# Side-chain swaps in a minibinder against a bacterial protease

The target was the bacterial nickel-type superoxide dismutase maturation protease.

Target sequence: MRVTGASMLPTLRAGDEVFVDPRAYRHRLPQPGEIVVAWHPYQSDLKLIKRVATITADGDCFLASDNPAEGSDSRAFGAVPSQRLIGKVTSRRGASG

Starting binder sequence: DPELRAIEAALRAKGYRLLPISREDRRKLSPGDVLTLIDGTEIEVLELVEFKGPHYIIRRPRQ

This is the structural model for those sequences.
Amino acid sequence: MRVTGASMLPTLRAGDEVFVDPRAYRHRLPQPGEIVVAWHPYQSDLKLIKRVATITADGDCFLASDNPAEGSDSRAFGAVPSQRLIGKVTSRRGASG
Amino acid sequence: DPELRAIEAALRAKGYRLLPISREDRRKLSPGDVLTLIDGTEIEVLELVEFKGPHYIIRRPRQ
């Protein structure tokens, strides 16, 4: 999966390739601080890369950009149900390698 | 899973790590590729193995 945009700077840069563990959340919720790929709650076919800030009492994930000046996160669209999680980002590879 | 833990412990003693990946991401990787973990650590893909899903053995290429 390739990063687009600047919302996760400085951790992830546009053009970086991220690698995902798709099984990380089959039997557990994320911990705060993990970076996830999830479906956007309101924009169809849009994937998000965000950091988990907190887990709500209902098990929903409050997601945050590492670069809050760019892109939207749960401050704009609310906590994201765990069913929308695709997986945990574990590593990256830069575009020029 | 005690079997996976034993394998991970033996590899860690030698300076290697297992990193879980999807089968689709496995297709994008080859031995010798360098990845960066989220904490900034650089690692080298050493071998691509399957154990309860696609996994690979990663050696730290540099200090």

All structures and outcomes below came from computational predictions of the binding interface, not from measurements.

1. Swapping D to E at binder position 25 gave a mutant that underperformed the starting design in silico. D25, in the second helix, had rested against target F19 and hydrogen-bonded to the backbone of target V20. With glutamate, the binder could not be placed reliably. The charge was unchanged, so the extra methylene group probably spoiled the fit. The starting sequence remained the working design.

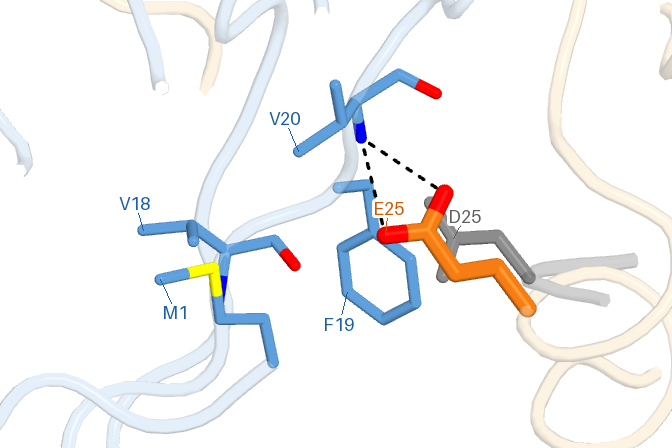
D to E at binder position 25, with the old side chain gray, the new one orange, and target M1, V18, F19 and V20 blue. The close-ups each come from a single predicted structure, whose polar contacts are dashed; some don't hold up in repeat predictions, and the text doesn't count them.

2. With L to F at position 37, the mutant matched the working design in silico and was not kept. L37, in the second strand, had only grazed target T90 and S91. The phenyl ring settled against S91, but binder L19 lost its contact with T90, and the two effects may have cancelled.

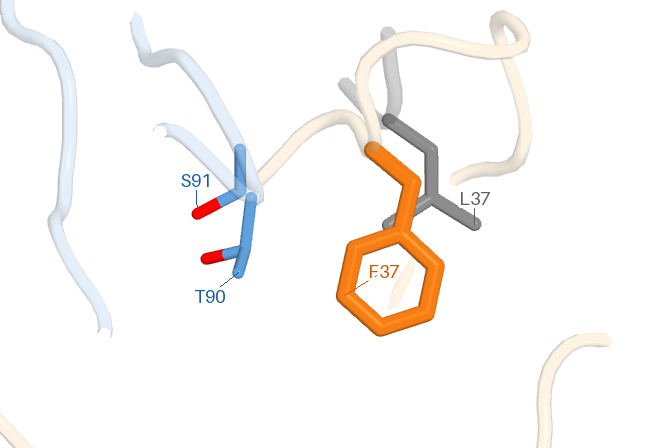
L to F at binder position 37, beside target T90 and S91.

3. The swap of L to W at position 35 underperformed by a wide margin in silico. From the second strand, L35 had nestled against target F19, S91 and R93, whereas the mutant yielded no dependable model of the complex. The space between those residues was probably too small for an indole ring.

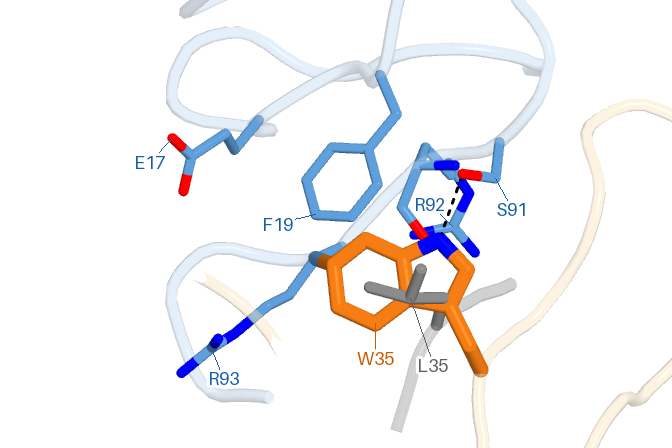
L to W at binder position 35, among target E17, F19, S91, R92 and R93.

4. A mutant carrying D to L at position 25 greatly underperformed the working design in silico, and its placement on the target was uncertain. Leucine could in principle lie against target F19, but its side chain cannot form a hydrogen bond like the one to target V20. Hydrophobic contact alone appeared insufficient here.

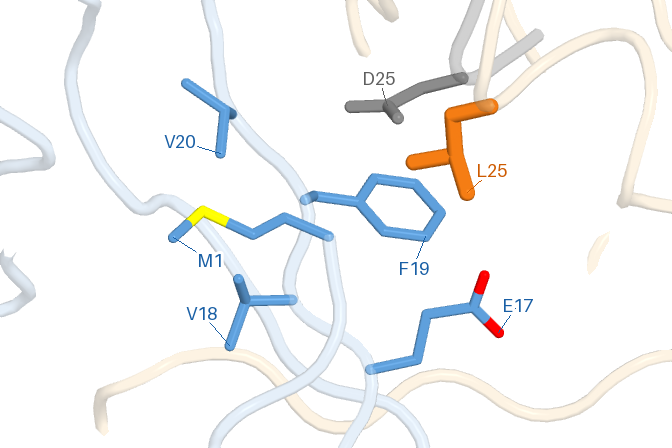
D to L at binder position 25, near target M1, E17, V18, F19 and V20.

5. Changing K to E at position 52 made no appreciable difference in silico. The lysine, in a binder loop, had no consistent partner on the target, while E52 gained a backbone hydrogen bond with target R23. Neither that bond nor a negative charge near the arginine brought an evident benefit, and K52 stayed.

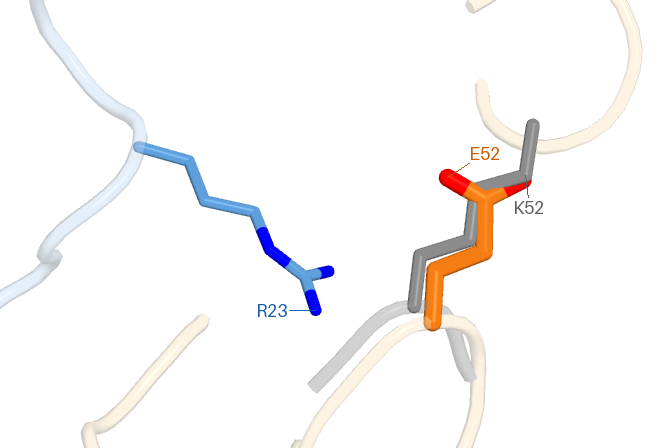
K to E at binder position 52 near target R23, with the old binder overlaid on the new pose.

6. In silico, D to V at position 25 underperformed severely. No trustworthy binding arrangement replaced the one in which aspartate met target F19 and V20. Valine lacks a polar group, and its branching close to the backbone is unfavorable in helices, so either property could have contributed.

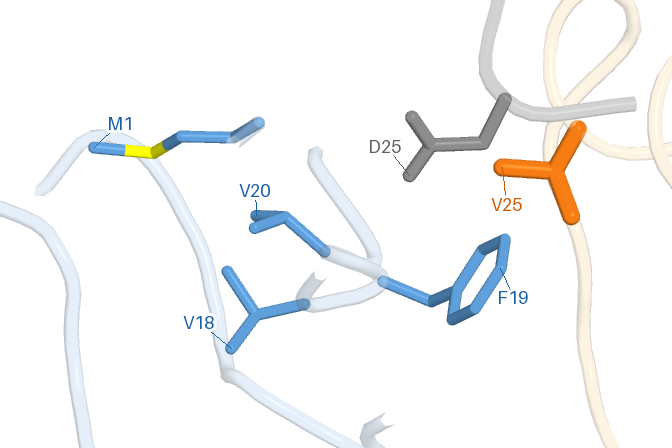
D to V at binder position 25, with target M1, V18, F19 and V20.

7. The mutant with L to I at position 35 performed on a par with the working design in silico. Isoleucine preserved the contacts with target F19 and S91 but lost the one with R93, while binder I38 picked up a contact with target S91. The site seemed to accept an aliphatic side chain of the same size, although it had not accommodated tryptophan. Leucine was retained.

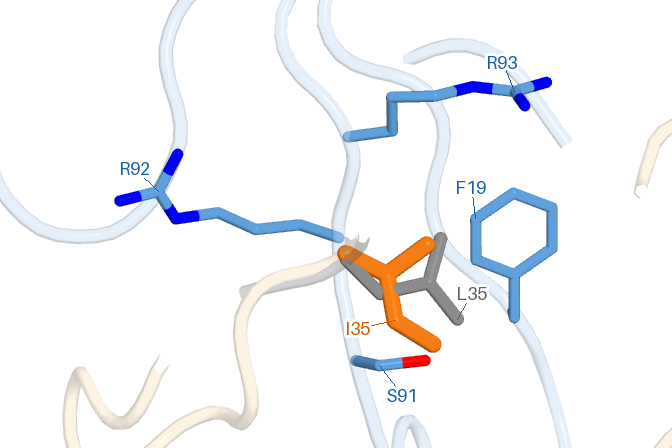
L to I at binder position 35, beside target F19, S91, R92 and R93.

8. After a swap of I to K at position 38, the binder underperformed heavily in silico. Reaching from a loop, I38 had lain against target I35, V89 and T90. The lysine mutant could not be positioned with confidence, plausibly because this largely nonpolar patch offered little to compensate for burying a charge.

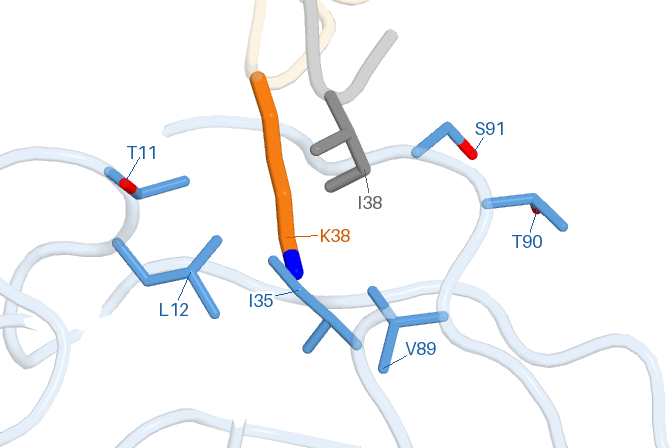
I to K at binder position 38 near target I35, V89 and T90, with the mutant overlaid on the earlier design's pose.

9. The swap of R to Y at position 59 far outperformed the working design in silico. Neither side chain at this site in the fourth strand made lasting contact with the target, so the contacts did not explain the gain. An effect on the binder's own fold or charge was possible. The Y59 mutant became the working design.

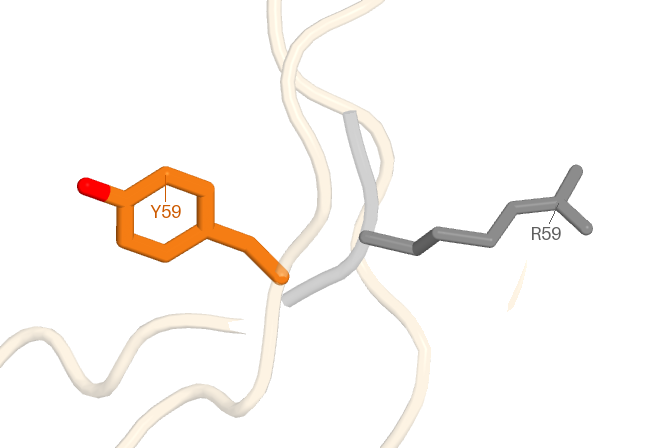
R to Y at binder position 59, with no target residue close enough to be drawn.

10. On the Y59 background, D to H at position 25 underperformed markedly in silico. Like aspartate, histidine touched target F19 and hydrogen-bonded to the backbone of target V20. It also leaned against V20 and bonded to the backbone of target M1. These added contacts did not account for the loss, which suggested that aspartate's small size and negative charge mattered beyond hydrogen bonding alone.

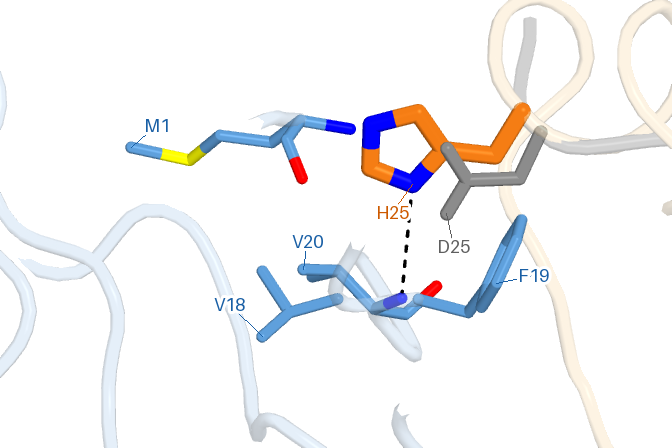
D to H at binder position 25, alongside target M1, V18, F19 and V20.

11. Swapping L to E at position 29 caused the binder to underperform sharply in silico. L29, in the loop after the second helix, had lain against target F19, and the mutant gave no reliable bound structure. A carboxylate prefers water to an aromatic face, so the swap probably disrupted the hydrophobic cluster that binder L29 and L35 formed with that ring.

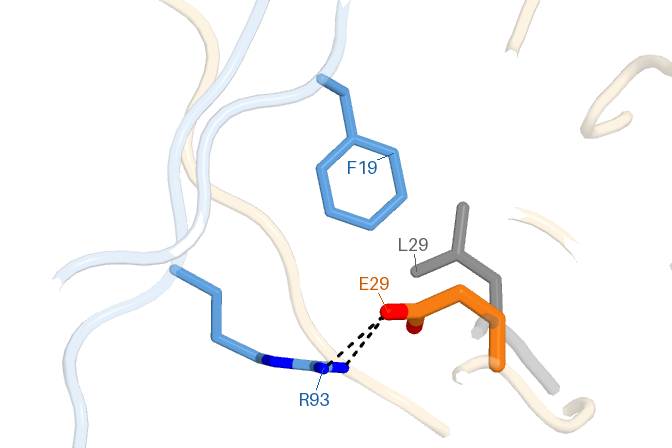
L to E at binder position 29, near target F19 and R93.

12. The mutant with L to E at position 37 underperformed the working design in silico. Glutamate, like leucine, merely brushed target T90 and S91. Elsewhere, however, binder S22 lost both its main-chain hydrogen bond with target V20 and its contact with target P22. The acidic side chain may have shifted how the binder sat, with the cost appearing at another part of the interface.

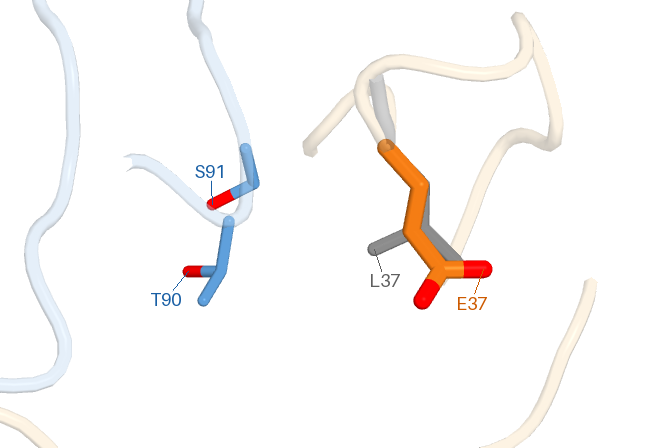
L to E at binder position 37, with target T90 and S91.

13. In silico, a swap of Y to E at position 56 underperformed. Y56, in the fourth strand, had hydrogen-bonded to target R23, whereas glutamate found no stable partner. Opposite charges evidently did not guarantee a salt bridge, and tyrosine's reach or its ring may have been needed.

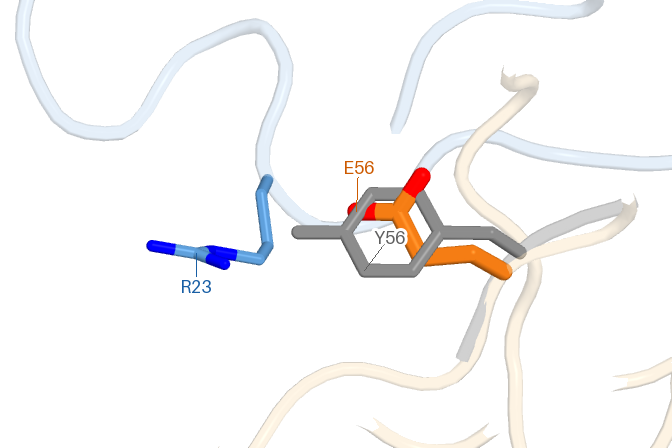
Y to E at binder position 56, beside target R23.

14. With D to I at position 25, the mutant underperformed the working design by a large margin in silico. The prediction no longer settled on a credible complex, where aspartate had engaged target F19 and V20. As with leucine and valine, a nonpolar side chain seemed a poor substitute for a short carboxylate beside the target's backbone.

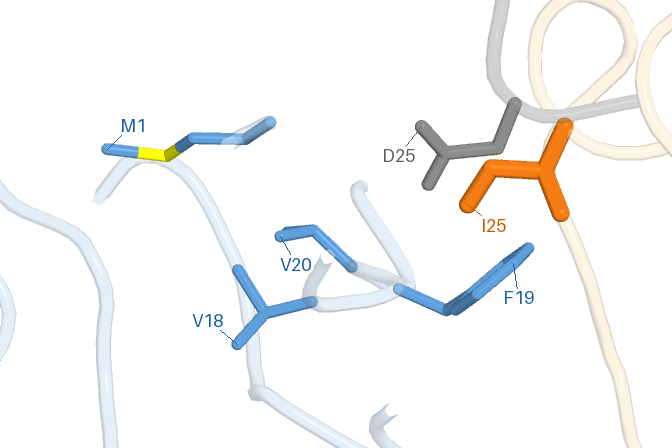
D to I at binder position 25, near target M1, V18, F19 and V20.

15. Changing P to V at position 61 produced a mutant that outperformed the working design in silico. Neither residue consistently touched the target, leaving no direct explanation at the interface. Valine favors strands and supplies the backbone NH that proline lacks, so it may have steadied the fourth strand. V61 joined Y59 in the working design.

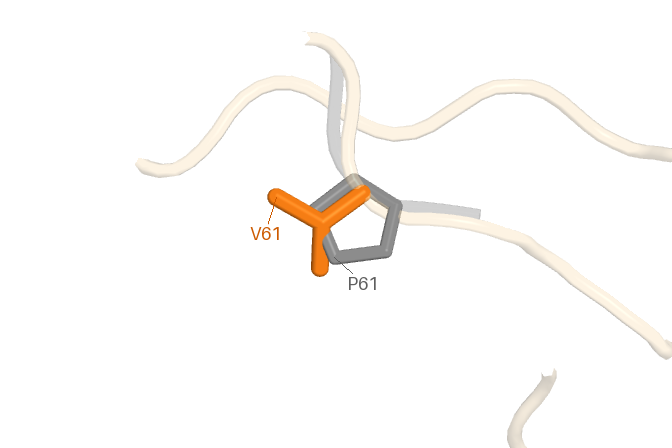
P to V at binder position 61, with no target residue near enough to appear.

16. The swap of L to R at position 37 came out level with the working design in silico and was not adopted. Where leucine had skimmed target T90 and S91, arginine hydrogen-bonded to the T90 backbone. This position thus tolerated aliphatic, aromatic and basic side chains, suggesting that glutamate's negative charge had been the earlier difficulty.

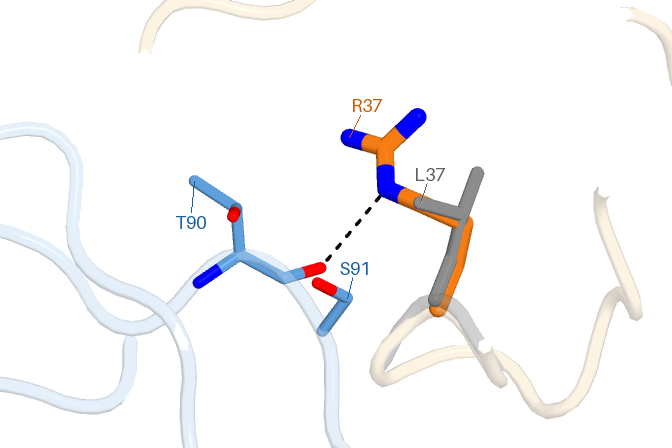
L to R at binder position 37, alongside target T90 and S91.

17. A mutant with H to N at position 55 neither outperformed nor underperformed in silico. This residue in the fourth strand had no persistent target contact before or after the swap, consistent with a minor role in recognition. Histidine remained.

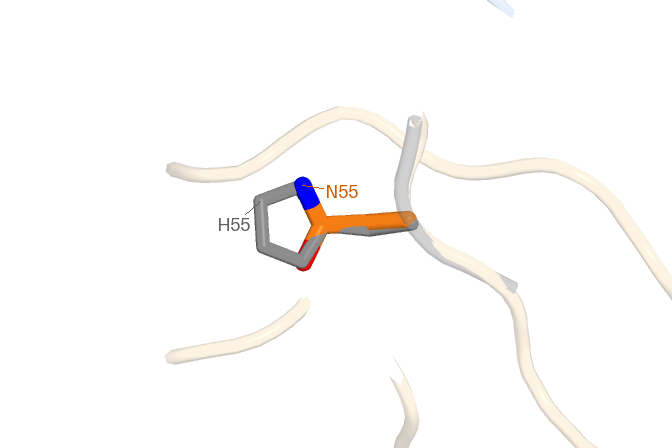
H to N at binder position 55, with no target residue close enough to be shown.

18. Performance in silico was essentially unchanged by P to G at position 20. P20, in the first strand, had rested on target D21, while glycine made only glancing contact with target V20 and D21. The proline ring's contact therefore appeared dispensable, although the swap was not carried forward.

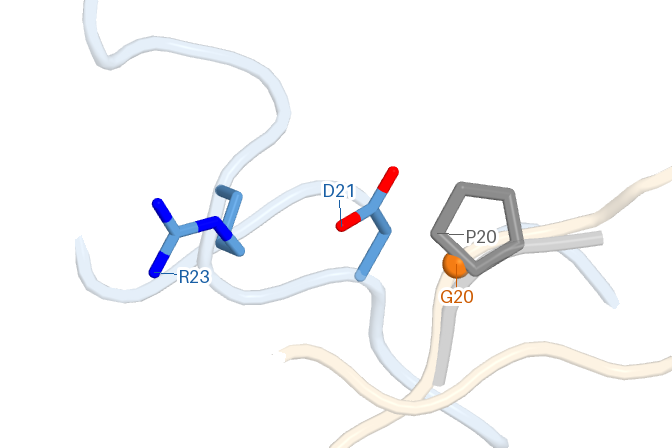
P to G at binder position 20, near target D21 and R23.

19. The swap of Y to Q at position 56 underperformed the working design in silico. By this stage Y56 only grazed target R23, and glutamine held no regular contact. So faint a contact hardly explained the loss. Because both glutamate and glutamine fell short, the aromatic ring may have mattered, perhaps by supporting the binder's own sheet.

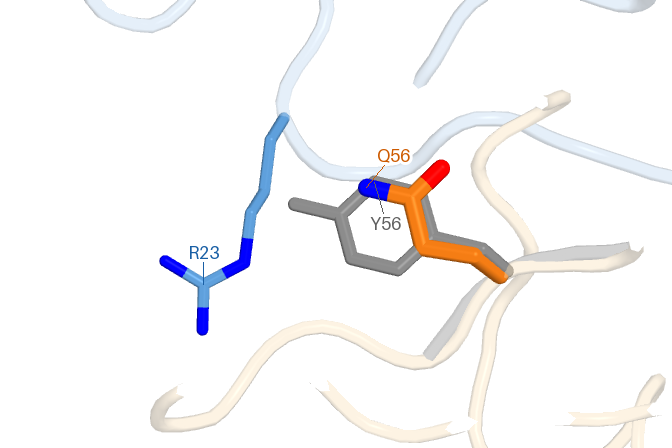
Y to Q at binder position 56, with target R23.

The best design combined R to Y at position 59 with P to V at position 61. It far outperformed the starting design in silico, and its interface was predicted with confidence.

Final binder sequence: DPELRAIEAALRAKGYRLLPISREDRRKLSPGDVLTLIDGTEIEVLELVEFKGPHYIIYRVRQ

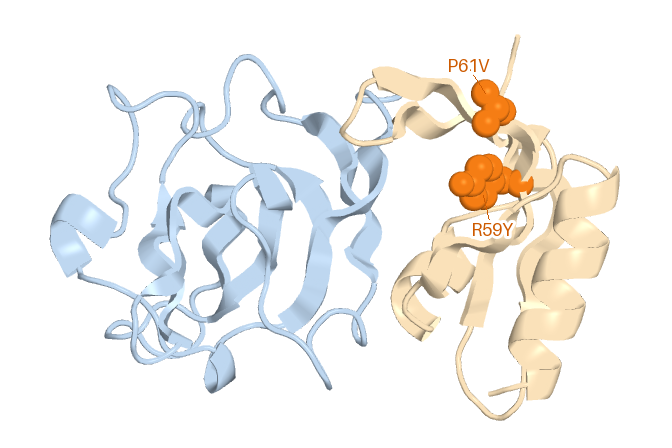
The whole final complex, with the target pale blue, the binder pale orange, and the side chains that differ from the start as orange spheres.

The predictions favored a binder that combined nonpolar packing with backbone hydrogen bonds to the target's strands. In the final model, binder S22, T36 and I38 paired with the main chain of target V20, R92 and T90, respectively. Binder D33 formed a salt bridge with target R93, although its importance was not tested.

Among the binder positions tested, 25, 29, 35 and 38 appeared to carry the interface. Around target F19, the predictions favored aspartate at 25, a hydrophobic leucine at 29, and leucine or isoleucine at 35. They also favored a nonpolar isoleucine at 38, against target I35, V89 and T90. In the binder's fourth strand, tyrosine at 56 and 59 and valine at 61 were preferred despite little or no target contact, while binder positions 20, 52 and 55 tolerated the swaps tried.

The predictions argued against replacing binder D25, even with glutamate, and against glutamate at 29 or 37, lysine at 38, a side chain as bulky as tryptophan at 35, or a flexible polar residue in place of Y56.